# Refining a nanobody against toxin Y4kP

The surface that this nanobody covered on the bacterial toxin Y4kP was mostly helical, with a small contribution from a strand. It offered both a nonpolar patch and a stretch rich in acidic side chains. All binding outcomes here were predictions, drawn from computed models of the complex rather than from measurements.

Target sequence: MKIEWLPVAEKNRASQLAYVAERNLWAAIDMGDAIEAAVERLVEHPHIGRLGRREGTRELVVVGTPYVIAYRIESETVVILRLLHGAQRWPRRL

Starting nanobody: QVQLVESGGGPVEAGGSLRLSCAASGRTYLIAFMAWFRQAPGKEREFLSVLRLSTGEPSIADSVKGRFTMSRDPAKITVYLQMNGLKPEDTAVYYCAASTTWRARPSPSPSAYSDWGQGTQVTVSS

Predicted starting complex, target first:
Amino acid sequence: MKIEWLPVAEKNRASQLAYVAERNLWAAIDMGDAIEAAVERLVEHPHIGRLGRREGTRELVVVGTPYVIAYRIESETVVILRLLHGAQRWPRRL
Amino acid sequence: QVQLVESGGGPVEAGGSLRLSCAASGRTYLIAFMAWFRQAPGKEREFLSVLRLSTGEPSIADSVKGRFTMSRDPAKITVYLQMNGLKPEDTAVYYCAASTTWRARPSPSPSAYSDWGQGTQVTVSS
Repeated sequence: MKIEWLPVAEKNRASQLAYVAERNLWAAIDMGDAIEAAVERLVEHPHIGRLGRREGTRELVVVGTPYVIAYRIESETVVILRLLHGAQRWPRRL
Repeated sequence: QVQLVESGGGPVEAGGSLRLSCAASGRTYLIAFMAWFRQAPGKEREFLSVLRLSTGEPSIADSVKGRFTMSRDPAKITVYLQMNGLKPEDTAVYYCAASTTWRARPSPSPSAYSDWGQGTQVTVSS
């Protein structure tokens, strides 16, 4: 499977990592690695995420973090739609 | 944007040792890998080593395995290249590089690295 990150999802990642880094730089680096590991699991097993809150989407919890990857599967590509805090208000569309 | 500054280069006698440092600043939380390359006059950049920043796990090029090692500082975003048993053919400008690409695996290709230092000269006399 290929991975594609929407621009908004890249921005989500950068913002979340910057926020964590202000408090603990090494925690931010560890979180970046956790996100990468979660995406790697989607390369091998794209259907492991639960069915998402929006039709046609799936959600995968990033282990060891409060964050959720919202994604969809298009042909041979996993499209990363968002990286969201699990307690946040979910966007109306992905 | 990540800024990289190498230090520790200079002249050294054959058989000697030298430790290079590369300090990262800026948006360092985006760094996945840090790597060392070198470039001798008239040659292309040569991959030496790469380290996954989150784990500190290094990979060393076969050409320098056993002589060069790479490590990271546990307290700050700094990586080191320890060079032992130096030879005149190790004379080159040594570069530090960083990759902020999400899905990059460790790579020996210079094109995999988004940010580069200015380089530090190592000169090994016989």

Numbering ran sequentially along each chain, with no antibody scheme. At the start, binder Y29 in CDR1 lay on target L17, A18 and A21, while R52 and S54 in CDR2 met the acidic stretch. W102 in CDR3 rested on target W5, and framework residues R72, P74 and I77 gathered around target W26.

Each round made replacements in the best binder so far, called the baseline. They were carried forward only when predicted binding improved.

## Round 1: position 30

The first replacement was L to K at position 30, where the CDR1 leucine grazed target R13, A14 and L17. Built from the baseline, this variant was the weaker predicted binder. It had no reliable pose, possibly because a charged tip suited neither the nonpolar neighbors nor the arginine.

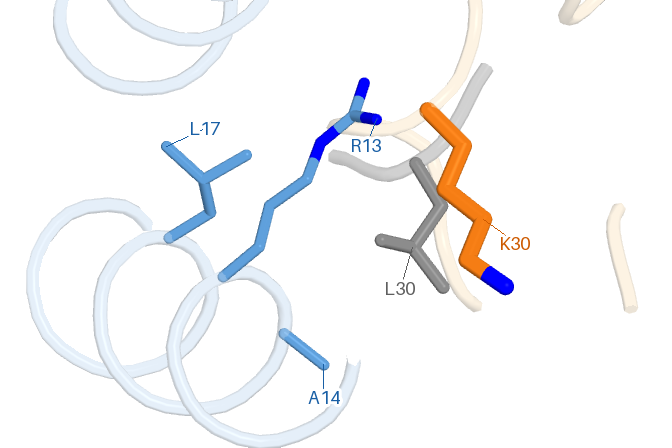
L to K at position 30, with the old side chain gray, the new one orange, and target R13, A14 and L17 blue. Dashes in these pictures mark polar contacts in a single prediction; the discussion ignores those that don't recur across predictions.

## Round 2: position 30

Next, L to Y at position 30 put a ring where leucine had skimmed target R13, A14 and L17. In the models, it looked like a worse binder than the baseline. Its placement was uncertain, and the ring may have been too bulky.

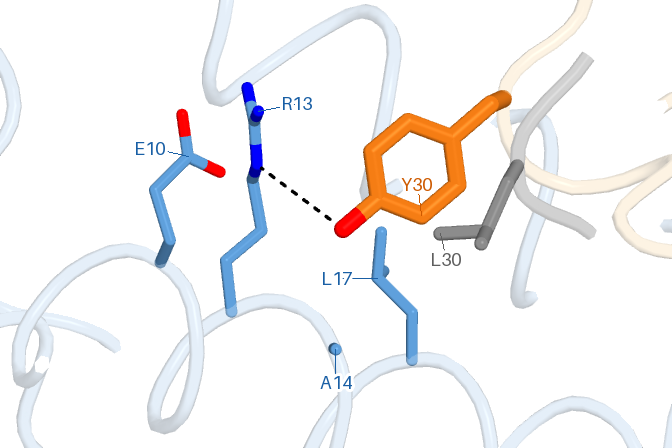
L to Y at position 30, with target E10, R13, A14 and L17.

## Round 3: position 30

L to W at position 30 changed the same leucine beside target R13, A14 and L17. With tryptophan in place, predicted binding fell. No dependable complex emerged, suggesting that extra nonpolar surface could not substitute for leucine's shape.

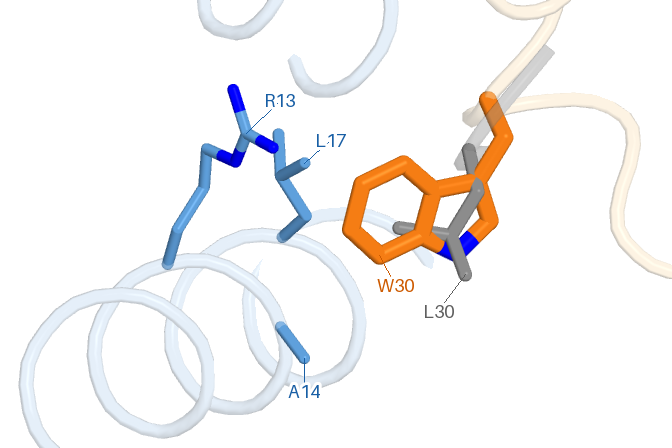
L to W at position 30, with target R13, A14 and L17.

## Round 4: position 29

Y to V at position 29 removed the ring lying on target L17, A18 and A21. The variant was predicted to be the weaker binder. It found no settled pose, perhaps because valine was too short to cover that patch.

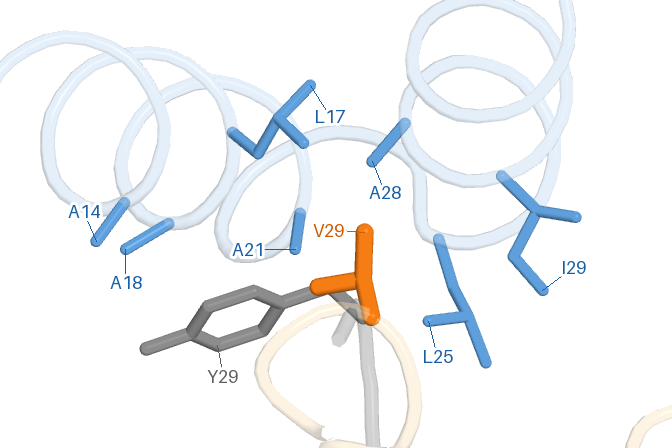
Y to V at position 29, with target residues including L17, A18 and A21.

## Round 5: position 52

R to Y at position 52 changed a CDR2 arginine that formed salt bridges with target D33 and E36. The modelled variant looked worse than the baseline. Its contacts could not be established, but losing a positive charge beside acidic residues was a plausible cost.

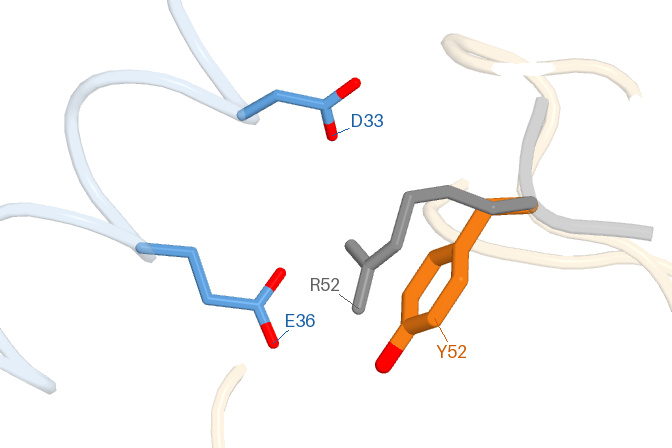
R to Y at position 52, with target D33 and E36.

## Round 6: positions 29, 102 and 109

This round combined Y to P at position 29, W to Y at position 102 and S to D at position 109. Y29 had covered target L17, A18 and A21, W102 had touched target W5, and S109 in CDR3 had no lasting partner. With these replacements, predicted binding fell. The pose was unresolved, and no single change could be blamed.

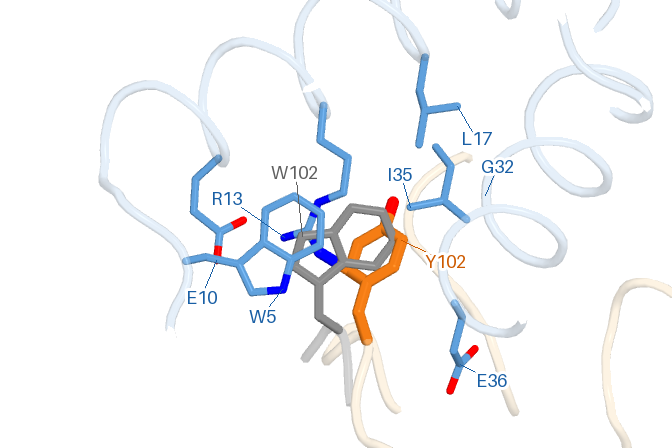
W to Y at position 102, with target residues including W5, E10 and E36.

## Round 7: positions 28, 54 and 104

Each loop received a replacement: T to Q at position 28, S to R at position 54 and A to Y at position 104. T28 had brushed target L25 and I29, S54 had packed against and hydrogen-bonded to target D33, and A104 had just reached target E36. The variant was by far the stronger predicted binder and became the baseline.

The pose shifted. Q28 packed against target L25. R54 lay along target D33, E36 and A37, forming salt bridges with E36 and E40. Y104 met target V43 and hydrogen-bonded to E44. Elsewhere, Y29 spread onto target L25 and A28, and L30 gained a backbone hydrogen bond with target R13. In exchange, R52 lost its bridge to target D33, R72 left target W26, and I77 left target L25. Longer side chains probably reached more of the helical surface, although this round alone could not divide the credit.

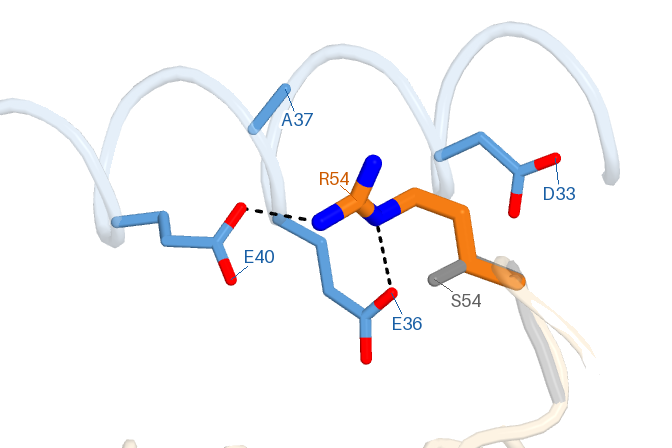
S to R at position 54, with the old binder laid onto the new pose beside target D33, E36, A37 and E40.

## Round 8: positions 28, 30 and 104

The replacements were Q to M at position 28, L to F at position 30 and Y to W at position 104. On the target, Q28 had touched L25, L30 had engaged R13, A14 and L17, and Y104 had met V43 and E44. The computed result looked like a far worse binder. No trustworthy pose remained, and crowding or lost polar groups might have contributed.

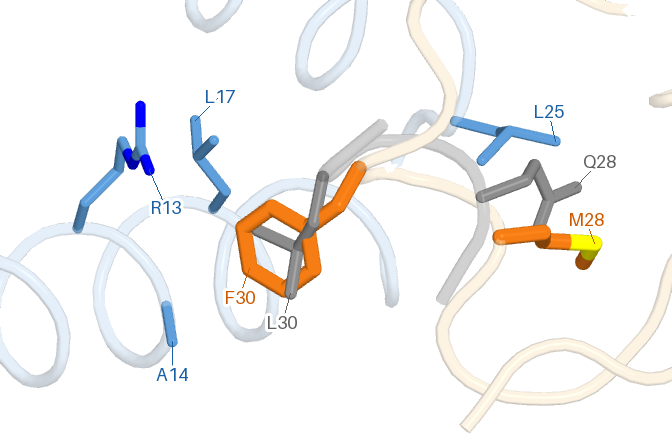
L to F at position 30 and Q to M at position 28, with target R13, A14, L17 and L25.

## Round 9: position 29

Y to W at position 29 enlarged the ring spanning target L17, A18, A21, L25 and A28. With tryptophan there, predicted binding fell sharply. The binder could not be placed reliably. Since valine had also lost ground, the patch seemed to prefer tyrosine's particular dimensions.

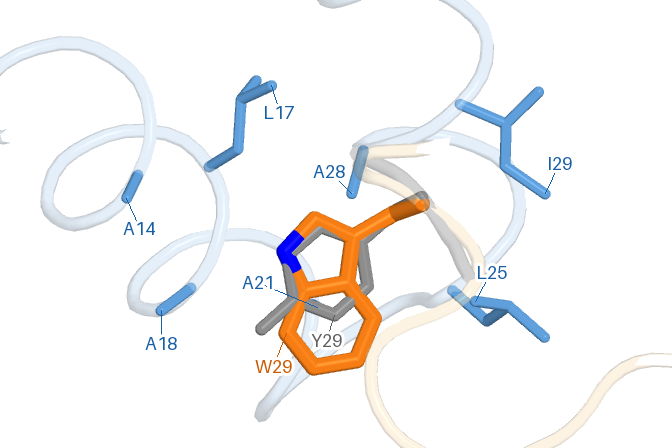
Y to W at position 29, with target residues including L17, A21, L25 and A28.

## Round 10: position 28

Q to T at position 28 restored the original residue where glutamine had rested on target L25. This variant was much the weaker predicted binder. Threonine only skimmed target L25 and I29. Although W102 gained contact with target W5, R54 lost its hold on target E36 and A37. The reversal showed that Q28 mattered, perhaps by supporting a pose that also served CDR2.

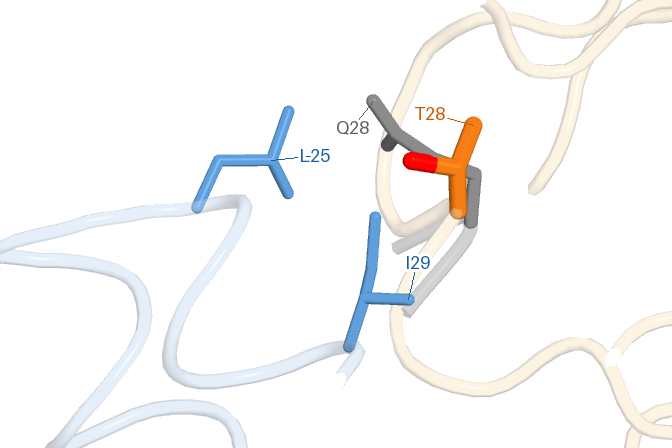
Q to T at position 28, with target L25 and I29.

## Round 11: positions 52, 100 and 101

R to K at position 52 accompanied T to S at positions 100 and 101 in CDR3. R52 had grazed target E36, T100 had a backbone hydrogen bond with target R13, and T101 had brushed target E10. In the models, the variant looked far worse than the baseline. These were chemically conservative changes, and without a credible pose the contacts did not explain the loss.

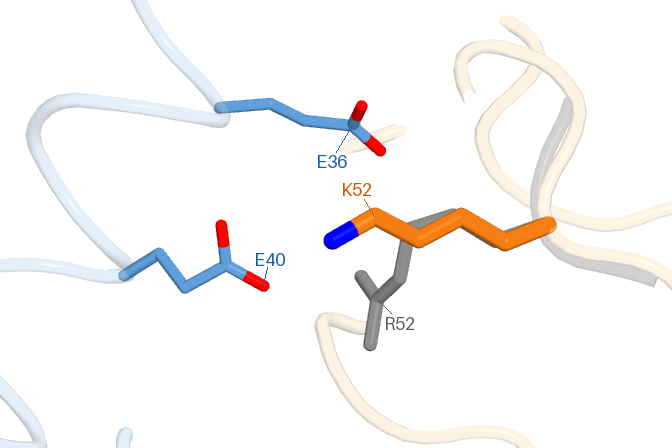
R to K at position 52, with the variant laid onto the earlier design's pose beside target E36 and E40.

## Round 12: positions 30, 100 and 102

This round brought L to D at position 30, T to D at position 100 and W to H at position 102. L30 and T100 had backbone hydrogen bonds with target R13, and L30 also touched A14 and L17. W102 had nestled among target I3, E36, V39, E40 and V43, hydrogen-bonding to E36. Predicted binding fell steeply. No clear pose emerged, possibly reflecting lost nonpolar packing or added negative charge near an acidic surface.

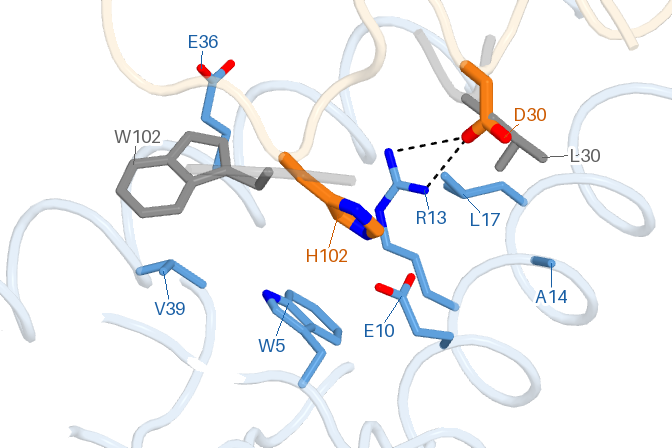
W to H at position 102 and L to D at position 30, with target residues including W5, R13, L17 and E36.

## Round 13: position 32

A to T at position 32 enlarged a CDR1 residue that scarcely reached target E36. The variant was the stronger predicted binder and became the baseline. T32 packed against target E36, and W102 picked up target W5. The modestly larger side chain probably filled a gap.

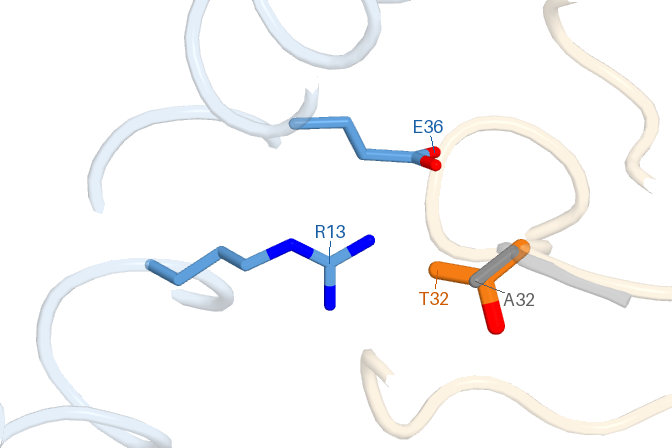
A to T at position 32, with target R13 and E36.

## Round 14: position 54

R to S at position 54 reverted the arginine, which by then lay along target D33, E36 and A37 and bridged to E40. The modelled variant looked like a worse binder. Serine touched target D33 and hydrogen-bonded to E36 but could form no salt bridge, suggesting that arginine's reach and charge were useful.

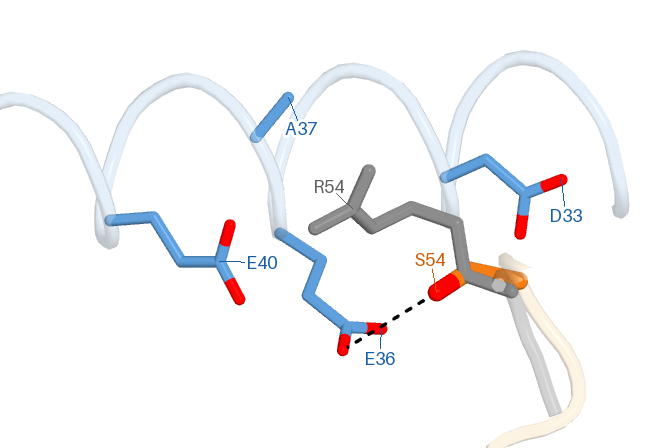
R to S at position 54, with target D33, E36, A37 and E40.

## Round 15: position 30

L to Q at position 30 changed the residue that lay against target A14 and L17 and shared a backbone hydrogen bond with R13. With glutamine in place, predicted binding dropped greatly. Its pose was uncertain. Taken with the earlier replacements, this suggested a need for both moderate size and nonpolar character.

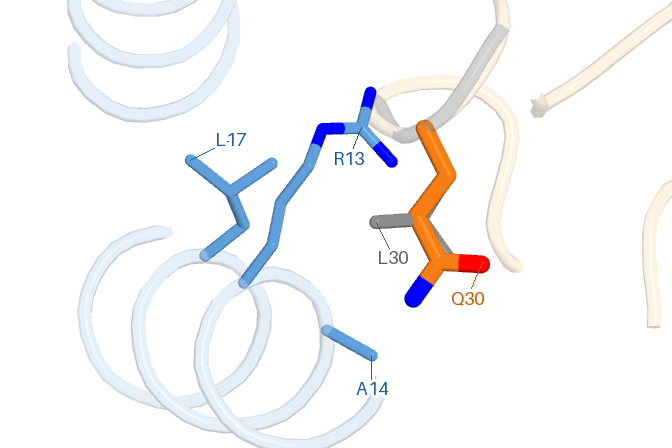
L to Q at position 30, with target R13, A14 and L17.

## Round 16: positions 29, 101 and 102

Y to P at position 29 came with T to K at position 101 and W to Y at position 102. Y29 had covered the nonpolar patch, T101 had grazed target E10, and W102 had contacted target I3, W5, E36, V39, E40 and V43. The variant was predicted to bind far more weakly. It lacked a dependable pose, and proline may have distorted CDR1, though its effect was not isolated.

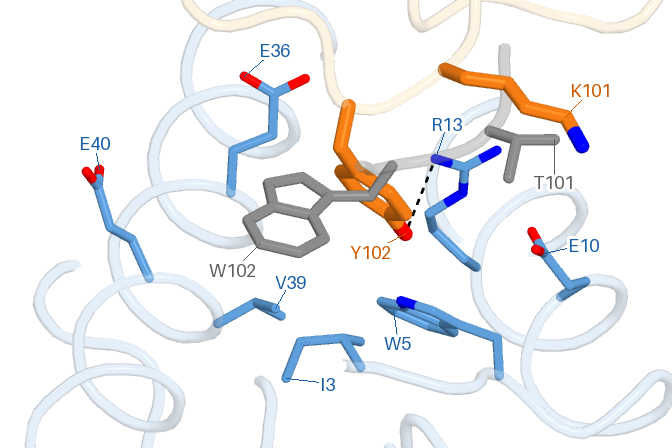
W to Y at position 102 and T to K at position 101, with target residues including I3, W5, E10 and E36.

## Round 17: positions 29, 102 and 104

The replacements were Y to A at position 29, W to Y at position 102 and Y to A at position 104. Y29 and W102 had the contacts just described, and Y104 rested on target V43. The computed variant looked worse than the baseline. A29 only skimmed its patch, Y102 kept target I3, W5, E36 and V39 but lost E40 and V43, and A104 had no consistent partner. Reduced packing across these sites was the likely cost.

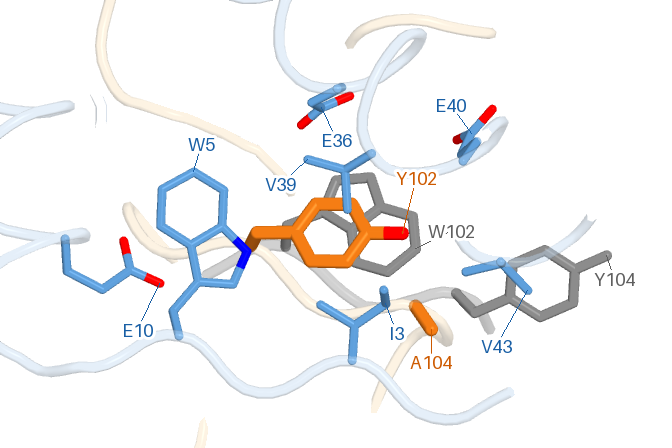
W to Y at position 102 and Y to A at position 104, with target residues including I3, W5, V39 and V43.

## Round 18: position 33

F to D at position 33 changed a binder CDR1 residue with no persistent target contact. With aspartate in place, predicted binding rose, and the variant became the baseline. The aspartate had no steady partner either. Elsewhere, T101 gained a hydrogen bond to target E10 and Y104 packed against target E44, while W102 left target W5. The benefit may have come indirectly through CDR3, but the contacts did not establish how.

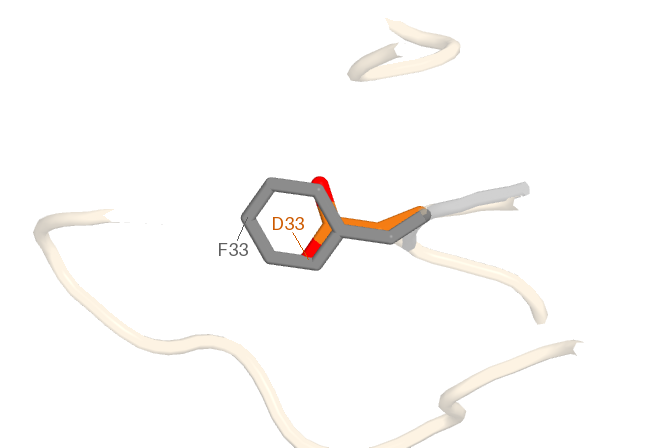
F to D at binder position 33, with no target residue close enough to be drawn.

## The resulting design

The best design came from round 18 and was predicted to bind far better than the starting nanobody. Its new residues were Q28, T32, D33, R54 and Y104.

Final sequence: QVQLVESGGGPVEAGGSLRLSCAASGRQYLITDMAWFRQAPGKEREFLSVLRLRTGEPSIADSVKGRFTMSRDPAKITVYLQMNGLKPEDTAVYYCAASTTWRYRPSPSPSAYSDWGQGTQVTVSS

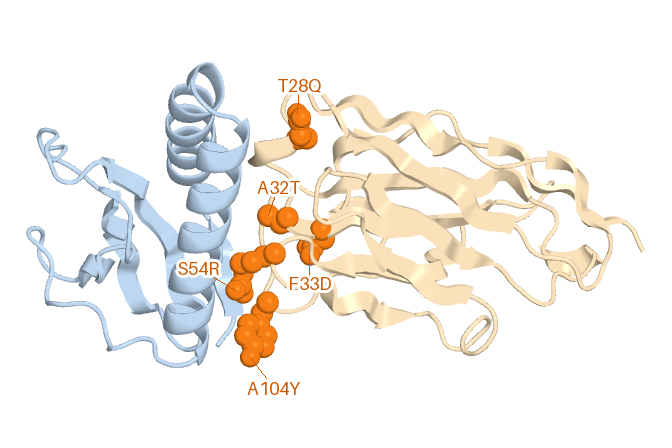
The whole final complex, with the target pale blue, the binder pale orange, and side chains that differ from the start as orange spheres.

## What this target wanted from a binder

On the nonpolar patch, the predictions favored a closely fitted CDR1: glutamine at position 28 against target L25, tyrosine at 29 across the surface from target L17 to A28, and leucine at 30 beside target A14 and L17. Along the acidic stretch, they favored a small threonine at 32 and a long, positive arginine at 54. Aspartate was preferred to phenylalanine at binder position 33, despite making no steady contact.

In CDR3, the favored design held W102 against target I3, V39 and their neighbors, with Y104 reaching target V43 and E44. T100 and T101 added hydrogen bonds to target R13 and E10, respectively. None of these CDR3 positions was changed alone, so their individual needs remained less certain.

The predictions argued against charged, polar or aromatic replacements at position 30, smaller or larger side chains at 29, tyrosine at 52, a return to short residues at 28 or 54, and trimming several interface rings at once.